Side-chain replacements in a nanobody against a SpaA-like prealbumin fold protein

The target is a SpaA-like prealbumin fold domain-containing protein from a Saprospiraceae bacterium: MDKSSALIAVLLALLPSACQREELPSLPTEPPATYSTISVMVRLCDFSEDPFCEATTPIAGANVRIFASEKDLQFGEPVLFQKTTGGDGNARFDQLEGGRYYYLETQASQGIQASIESTPNNGIAYHEVLYFE

The starting binder is a nanobody, numbered sequentially rather than by an antibody scheme: QVQLQESGGGLVQPGGSLRLSCAASGSISGILLMGWYRQDPGKGRELVALIGKKGKTYYAGSVKGRFTISRDNAKNTVYLEMSSLKPEDTAVYYCNAIALVRGYTLEDFWGQGTQVTVSS

The predicted pose of the binder on its target:
């Protein structure tokens, strides 16, 4: 076996491997179990009587869908989570991954809104969706 | 980014009329609420009129019956037809819109303002 031929083959293998290493970020270590929450509140401003929206009212029965990415929201699938708001206008999504963005679509009789929210590493993000009528 | 372009301000005699226009442009997913505010020198901005997507309106008591707000959803344009103008209507008029930007966030947007002066 020619040592020069072996070095050339190793060098060629190392070059693709080095590029692959630079293109492959380190896998994250398995983090401690962390849970984050998005608490969605859907409210109505009747601006004809309350032009400064000081006394908004809850919207019950609004459908809130959560997506992992903008692309998924635009296609309407896959839906990660889906809930309807209760009588207090709230939909609470627990046990979400912390430290990331989620994309929301809210459907109410007043219309459809898209929105974006980030989760803390551990805690609650409060998210308001406001309609005007 | 959403931009609001106002026009139609100027000098007018008491009892006269003006029509303000405000056109919205930019990356807009939807405009939910449009309106007009005004500001006298040395005062904060005062709400004048609002109009919703479906045509529901609000008017400040000082302008009700004299001003008419209207909206062309296809042009993303709001109008303020002002009649029976009084010296007290003298102000810088600002257009405001509450819009969904790129489908994600309700944001407030303001025009640069247009001067309306009512004097003999």
């Amino acid at each position: 076996m020619d040592k020069s031929s072996a070095l050339i083959a190793v060098l060629l293998a190392l070059l693709p491997s080095a590029c692959q290493r630079e293109e492959l970020p380190s896998l994250p270590t398995e983090p401690p179990a962390t849970y984050s929450t998005i608490s969605v509140m859907v409210r109505l401003c009747d601006f004809s009587e309350d032009p400064f929206c000081e006394a908004t009212t809850p919207i019950a029965g609004a459908n809130v869908r959560i997506f992992a990415s903008e692309k998924d929201l635009q296609f309407g699938e896959p839906v990660l989570f889906q809930k309807t708001t209760g009588g207090d206008g709230n939909a609470r999504f627990d046990q979400l991954e912390g430290g990331r963005y989620y994309y929301l679509e809210t459907q109410a009789s007043q219309g459809i809104q898209a929105s974006i929210e980030s989760t803390p590493n551990n805690g609650i993000a409060y998210h308001e969706v406001l309609y005007f009528e | 980014q959403v931009q609001l372009q106002e026009s139609g301000g100027g000098l007018v005699q008491p009892g006269g009329s003006l029509r303000l226009s405000c056109a919205a442009s930019g990356s807009i997913s939807g405009i939910l609420l449009m309106g007009w505010y005004r500001q006298d020198p040395g005062k904060g901005r005062e709400l004048v009129a609002l109009i919703g997507k479906k045509g529901k309106t609000y008017y400040a008591g000082s302008v009700k019956g004299r001003f008419t707000i209207s909206r062309d959803n296809a042009k993303n344009t709001v109008y303020l037809e002002m009649s029976s103008l009084k010296p007290e209507d003298t102000a810088v008029y600002y257009c405001n819109a509450i819009a969904l930007v790129r489908g994600y966030t309700l944001e407030d947007f303001w025009g640069q303002g247009t001067q309306v002066t009512v004097s003999s």

The site combines target loops bearing Phe47, Pro51, Phe52 and Phe132 with neighbouring strands and a helix. The nanobody covers those hydrophobic residues with framework Leu47 and its three binding loops: CDR1 (Leu32, Leu33), CDR2 (Leu50, Tyr58) and CDR3 (Ile98). Its Lys56 forms a salt bridge with target Asp46, while its Tyr104 reaches target Glu70, Tyr103 and Ile116. Every structure and effect on binding here is computed, not measured. All replacements are in the binder.

Design 1, Lys56→Asn/Gly103→Val/Tyr104→Leu, is a far poorer predicted binder than the start. No reliable pose emerges. Asparagine cannot keep the salt bridge to target Asp46, nor leucine the hydrogen bond to target Glu70. Either loss could matter, but the replacements cannot be judged separately.

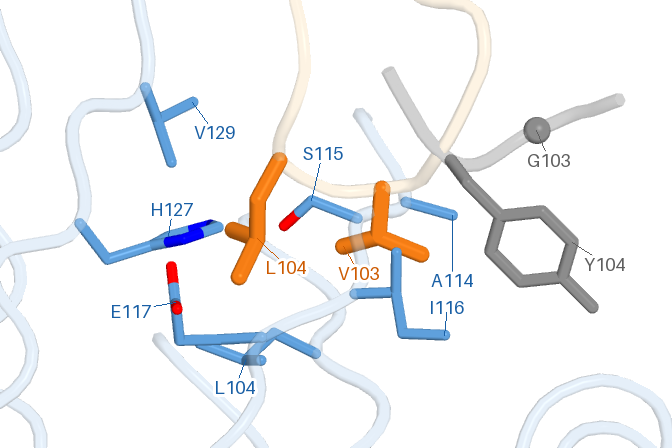
Tyr104→Leu/Gly103→Val is overlaid on the earlier pose near target Ala114, Ser115 and Ile116, with old side chains gray, new ones orange and target residues blue. Each close-up shows one of several predicted models, with close polar atoms joined by dashes; the discussion ignores those that don't recur across predictions.

Design 2, Leu32→Gln, outperforms the start in silico and becomes the running best. Glutamine rests against target Phe132 as leucine did. Binder Leu106 now also meets that ring, while binder Tyr104 stops packing against target Glu70. A polar tip may suit position 32 if it is partly exposed to water.

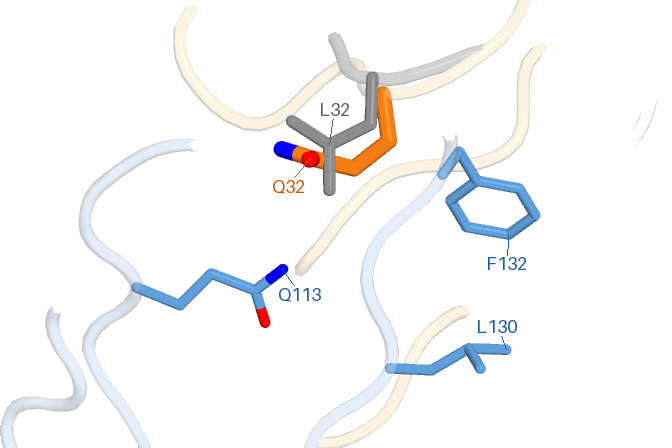
Leu32→Gln is shown with target Gln113, Leu130 and Phe132.

Design 3, Leu33→Ile/Gly103→Val/Tyr104→Glu, heavily underperforms the running best in silico. Beforehand, binder Leu33 touches target Phe47 and Phe132, and binder Tyr104 lies against target Ile116. Afterwards the nanobody cannot be placed reliably. Isoleucine branches nearer the backbone and may fit those rings less well, though its effect is not isolated.

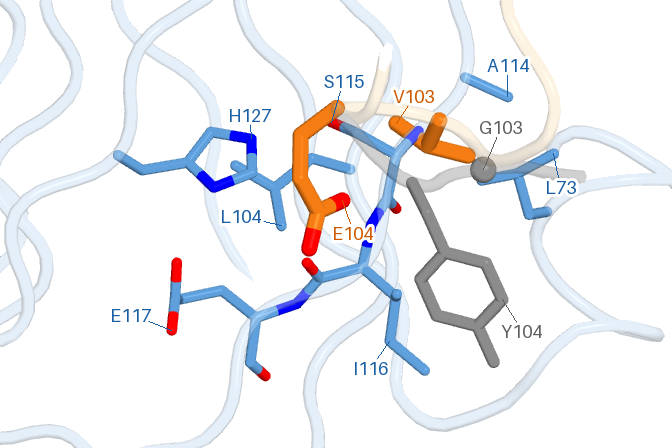
Tyr104→Glu/Gly103→Val is overlaid on the earlier pose near target Ser115 and Ile116.

With Gln32→Ala/Leu33→Val/Ala99→Thr, design 4 is a much poorer predicted binder. Its pose is uncertain. Binder Ala99 has no steady contact to lose, whereas both CDR1 replacements shorten side chains that touch target Phe132, so lost packing is a plausible cause.

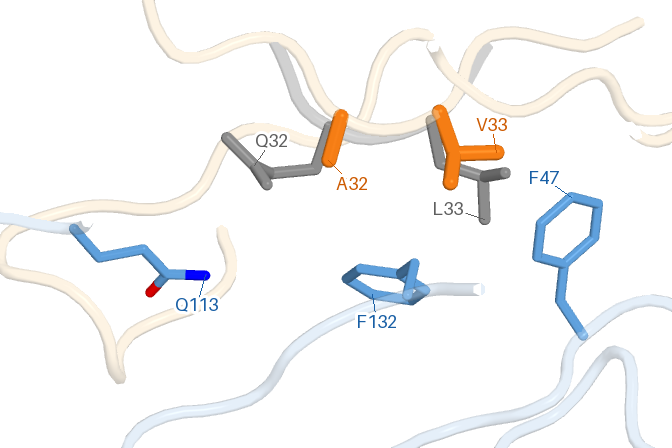
Leu33→Val/Gln32→Ala is overlaid on the earlier pose near target Phe47 and Phe132.

Design 5, Gly103→Val/Tyr104→Glu/Thr105→Gly, is a better predicted binder, and all three replacements carry forward. The pose shifts. Where glycine only grazed the target, Val103 packs against target Glu70 and Ser115 and forms a backbone-to-backbone hydrogen bond with target Ile116. Binder Glu104 has no steady contact, Gly105 brushes target Ala114, and binder Lys56 leaves target Glu133. Valine favors an extended backbone, which may help it pair with the target strand. The same replacements at 103 and 104 appear in design 3, so their company matters: keeping Leu33, adding Gly105, or both.

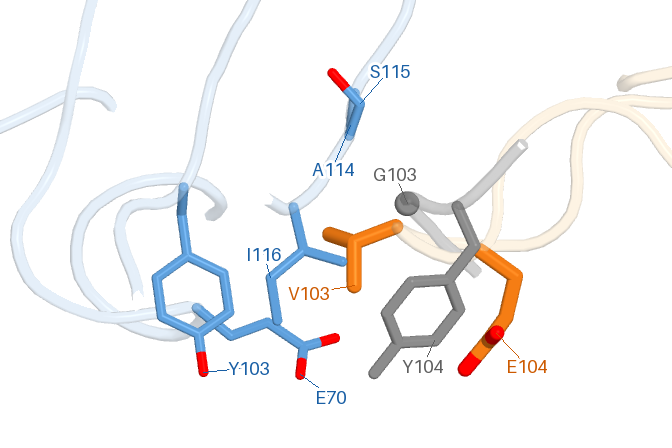
Gly103→Val/Tyr104→Glu is shown with target Glu70, Tyr103, Ser115 and Ile116.

Arg102→Gly, design 6, outperforms design 5 in silico and becomes the running best. Arginine only skims target Glu70 and Ala114, and glycine still skims the latter. The pose shifts again: binder Lys56 loses its hydrogen bond to target Ser48, while binder Val103 now also packs against target Tyr103 and Ile116. Glycine's flexibility may let CDR3 settle against the strands.

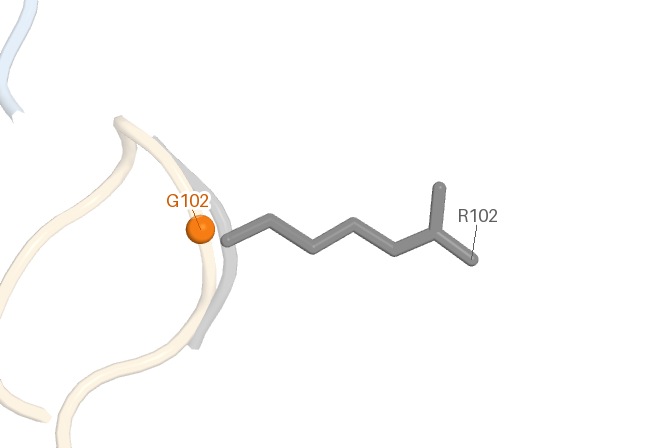
Arg102→Gly is shown with the old binder overlaid on the new pose and no target residue close enough to draw.

Design 7, Gln32→Glu/Leu33→Val/Val103→Gly, underperforms by a wide margin in silico. It yields no dependable pose. It puts a charge beside target Phe132, shortens a side chain touching target Phe47, and removes the valine lying against the strands. Any of these could contribute.

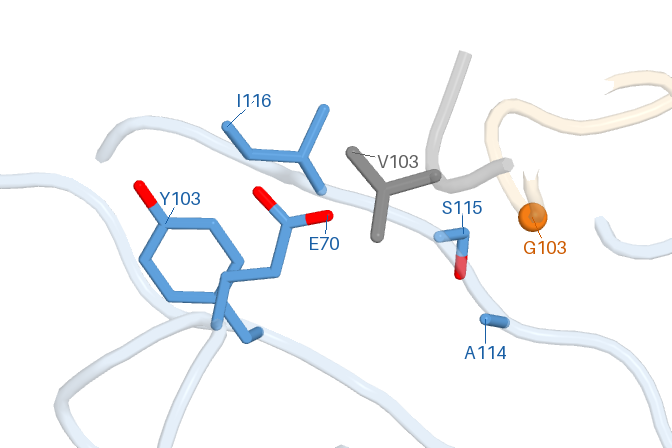
Val103→Gly is overlaid on the earlier pose near target Glu70, Tyr103 and Ile116.

Design 8, Tyr58→Phe, comes out about level in silico and is not kept. Both rings lie against target Ser48 and Pro51, and binder Lys56 regains contact with target Glu133. The tyrosine hydroxyl appears to add little.

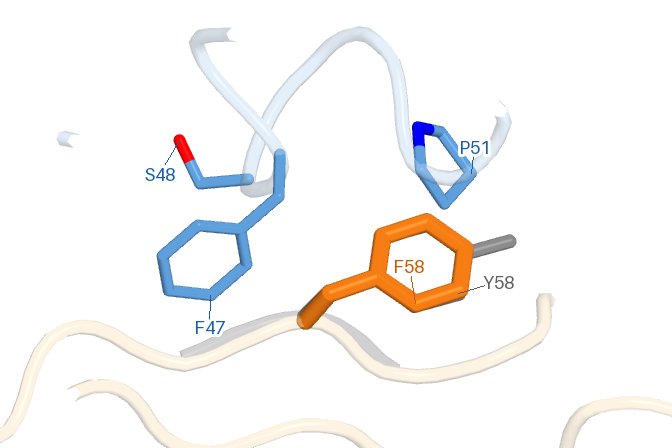
Tyr58→Phe is shown with target Phe47, Ser48 and Pro51.

Leu33→Thr makes design 9 a far poorer predicted binder. No credible pose remains, and here the effect belongs to position 33 alone. Threonine is shorter, polar and branched near the backbone, so it probably cannot bridge target Phe47 and Phe132 as leucine does. This strengthens the suspicion about position 33 in designs 3, 4 and 7.

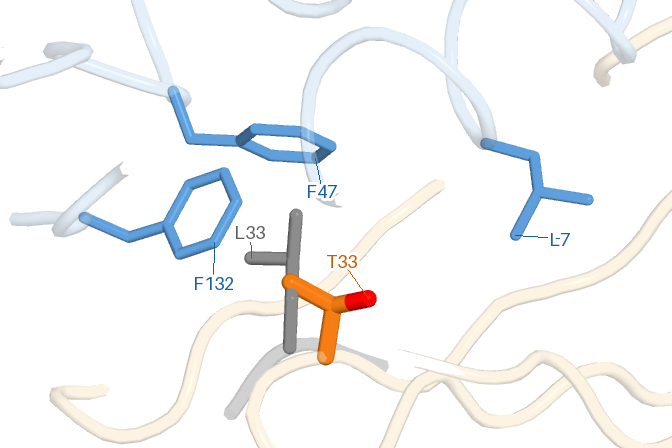
Leu33→Thr is shown with target Phe47 and Phe132.

Design 10, Tyr58→Met, underperforms the running best in silico. Methionine keeps the contacts with target Ser48 and Pro51 and adds target Phe47, while binder Lys56 recovers its hydrogen bond to target Ser48. These gains do not explain the decline. Read alongside design 8, the result suggests that a flat aromatic ring suits the proline better than a flexible chain does.

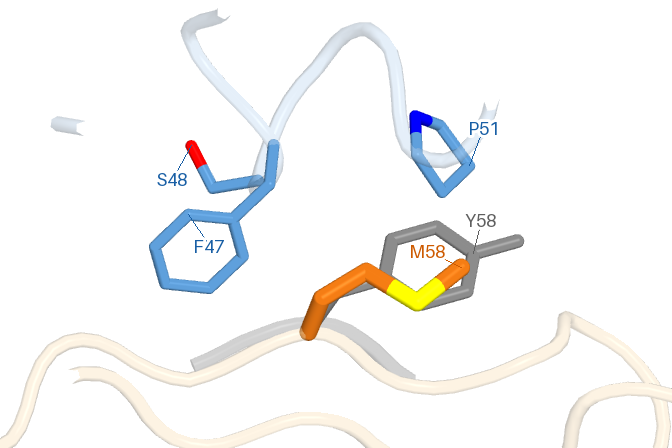
Tyr58→Met is shown with target Phe47, Ser48 and Pro51.

In design 11, Asp108→Lys leaves predicted binding essentially unchanged, and the running best stands. Neither side chain steadily touches the target, which probably explains why the charge reversal is tolerated.

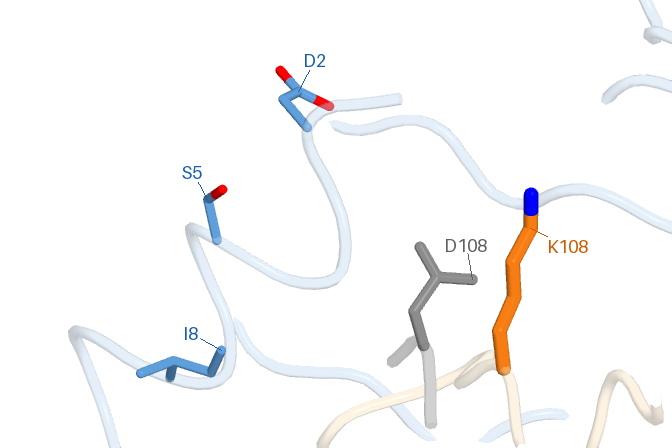
Asp108→Lys is shown with target Asp2, Ser5 and Ile8.

Design 12, Gly52→Met/Lys54→Phe/Gly102→Lys, is a much poorer predicted binder. Its placement is unresolved. In the running best, binder Gly52 lightly touches target Phe47 and Glu133, and binder Lys54 meets that glutamate through packing and a backbone hydrogen bond. Added bulk may crowd this corner, although losing Gly102 could also contribute.

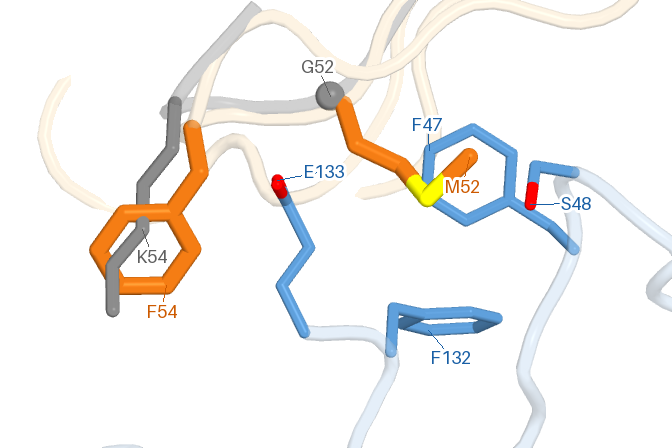
Lys54→Phe/Gly52→Met is overlaid on the earlier pose near target Phe47 and Glu133.

Design 13 combines Leu50→Lys/Gly52→Ala/Leu106→Tyr and underperforms in silico. Tyr106 keeps leucine's packing against target Leu130 and Phe132 and adds hydrogen bonds to target Gln113 and the Leu130 backbone. Binder Ala52 and Lys50 both meet target Phe47. However, target Pro51 loses binder residues 47 and 50, and target Phe132 loses binder Gln32 and Ile98. The lost packing may outweigh the new hydrogen bonds.

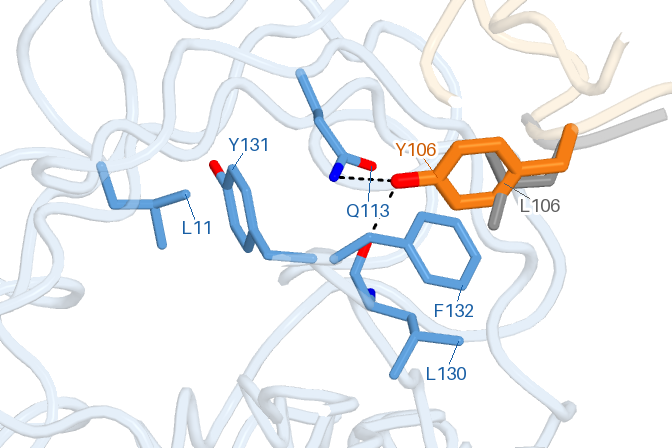
Leu106→Tyr is shown with target Gln113, Leu130 and Phe132.

Glu104→Gly, design 14, gives a poorer predicted binder. Neither residue holds a steady target contact, so the contacts offer no explanation. With glycines already at binder positions 102 and 105, another may leave the loop too floppy.

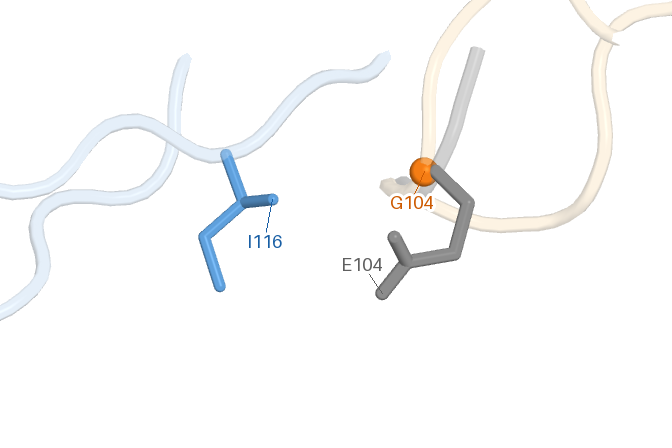
Glu104→Gly is shown with target Ile116.

Design 15, Leu33→Arg/Ile51→Phe/Val103→Leu, underperforms sharply in silico. In a shifted pose, Arg33 touches target Phe47 but not Phe132, and binder position 51 loses its faint contact with target Phe47. Leu103 packs only against target Ala114, giving up valine's broader contacts and backbone hydrogen bond. Both the aromatic patch and the strand pairing are disturbed, so no single replacement takes the blame.

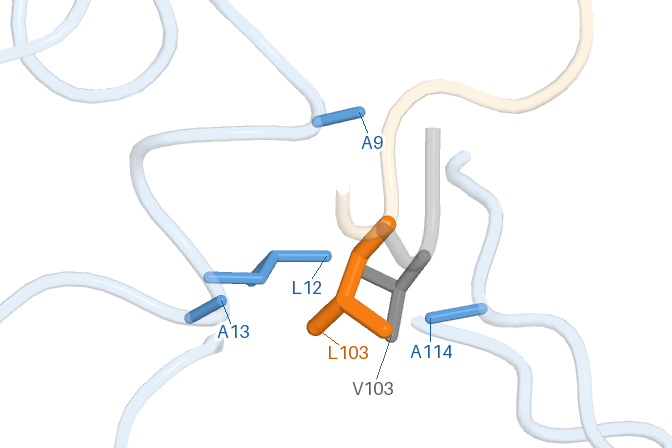
Val103→Leu is shown near target Leu12 and Ala114, with the old binder overlaid on the new pose.

With Leu33→Phe/Lys56→Arg/Gly102→Ser, design 16 is a far poorer predicted binder. It has no trustworthy pose. Arginine could in principle keep the salt bridge to target Asp46, but phenylalanine may be too bulky beside target Phe47 and Phe132, and serine may restrict CDR3.

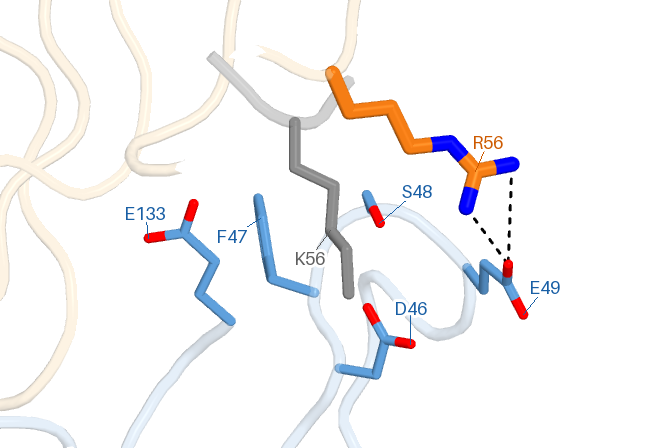
Lys56→Arg is shown with target Asp46, Phe47 and Ser48.

Design 17, Gly52→Leu/Leu100→Ile/Gly102→Arg, greatly underperforms in silico. Again the pose is undetermined. The design adds bulk near target Phe47, reshapes the side chain resting on target Gln113, and reverses the replacement from design 6. Their separate costs are unknown.

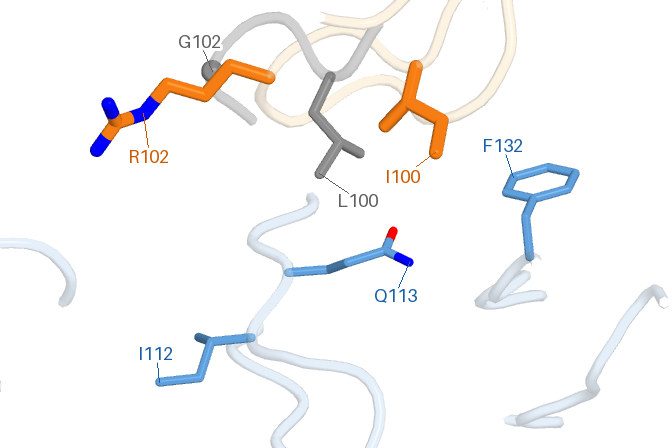
Leu100→Ile/Gly102→Arg is shown with target Ile112, Gln113 and Phe132.

The overall best is design 6, a far better predicted binder than the start, with a confidently modelled interface. It carries Leu32→Gln/Arg102→Gly/Gly103→Val/Tyr104→Glu/Thr105→Gly: QVQLQESGGGLVQPGGSLRLSCAASGSISGIQLMGWYRQDPGKGRELVALIGKKGKTYYAGSVKGRFTISRDNAKNTVYLEMSSLKPEDTAVYYCNAIALVGVEGLEDFWGQGTQVTVSS

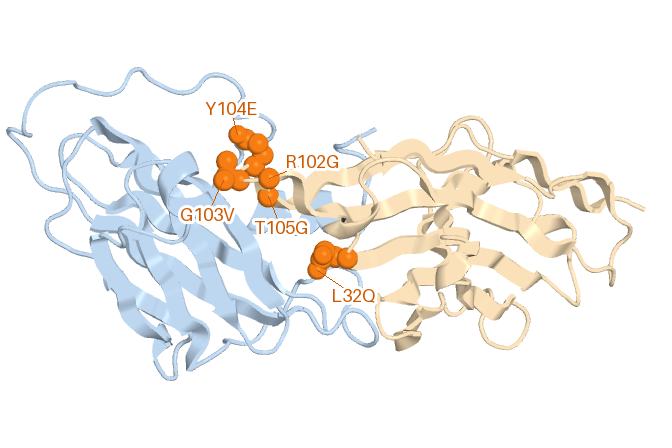
The whole final complex shows the target in pale blue, the binder in pale orange and side chains that differ from the start as orange spheres.

The predictions favor a binder that closely covers the target's hydrophobic loop residues. Leucine at binder position 33, spanning target Phe47 and Phe132, is the clearest preference: every design replacing it fares far worse, although only threonine is tested alone. Binder Gln32, Ile98 and Leu106 also surround target Phe132, while binder Leu47, Leu50 and an aromatic ring at 58 cover target Pro51. At the polar edge, binder Lys56 pairs with target Asp46, and the backbones of binder Lys53 and Lys54 hydrogen-bond to target Glu133.

Along the target strands, the predictions favor valine at binder position 103, its backbone paired with target Ile116, in a loop with glycines at 102 and 105 and glutamate rather than glycine at 104. Binder position 108 accepts either charge. A flexible methionine at 58 is disfavored, and combined replacements suggest, less firmly, avoiding bulk at 52, charge at 50, and new hydrogen bonds that come at the expense of hydrophobic packing.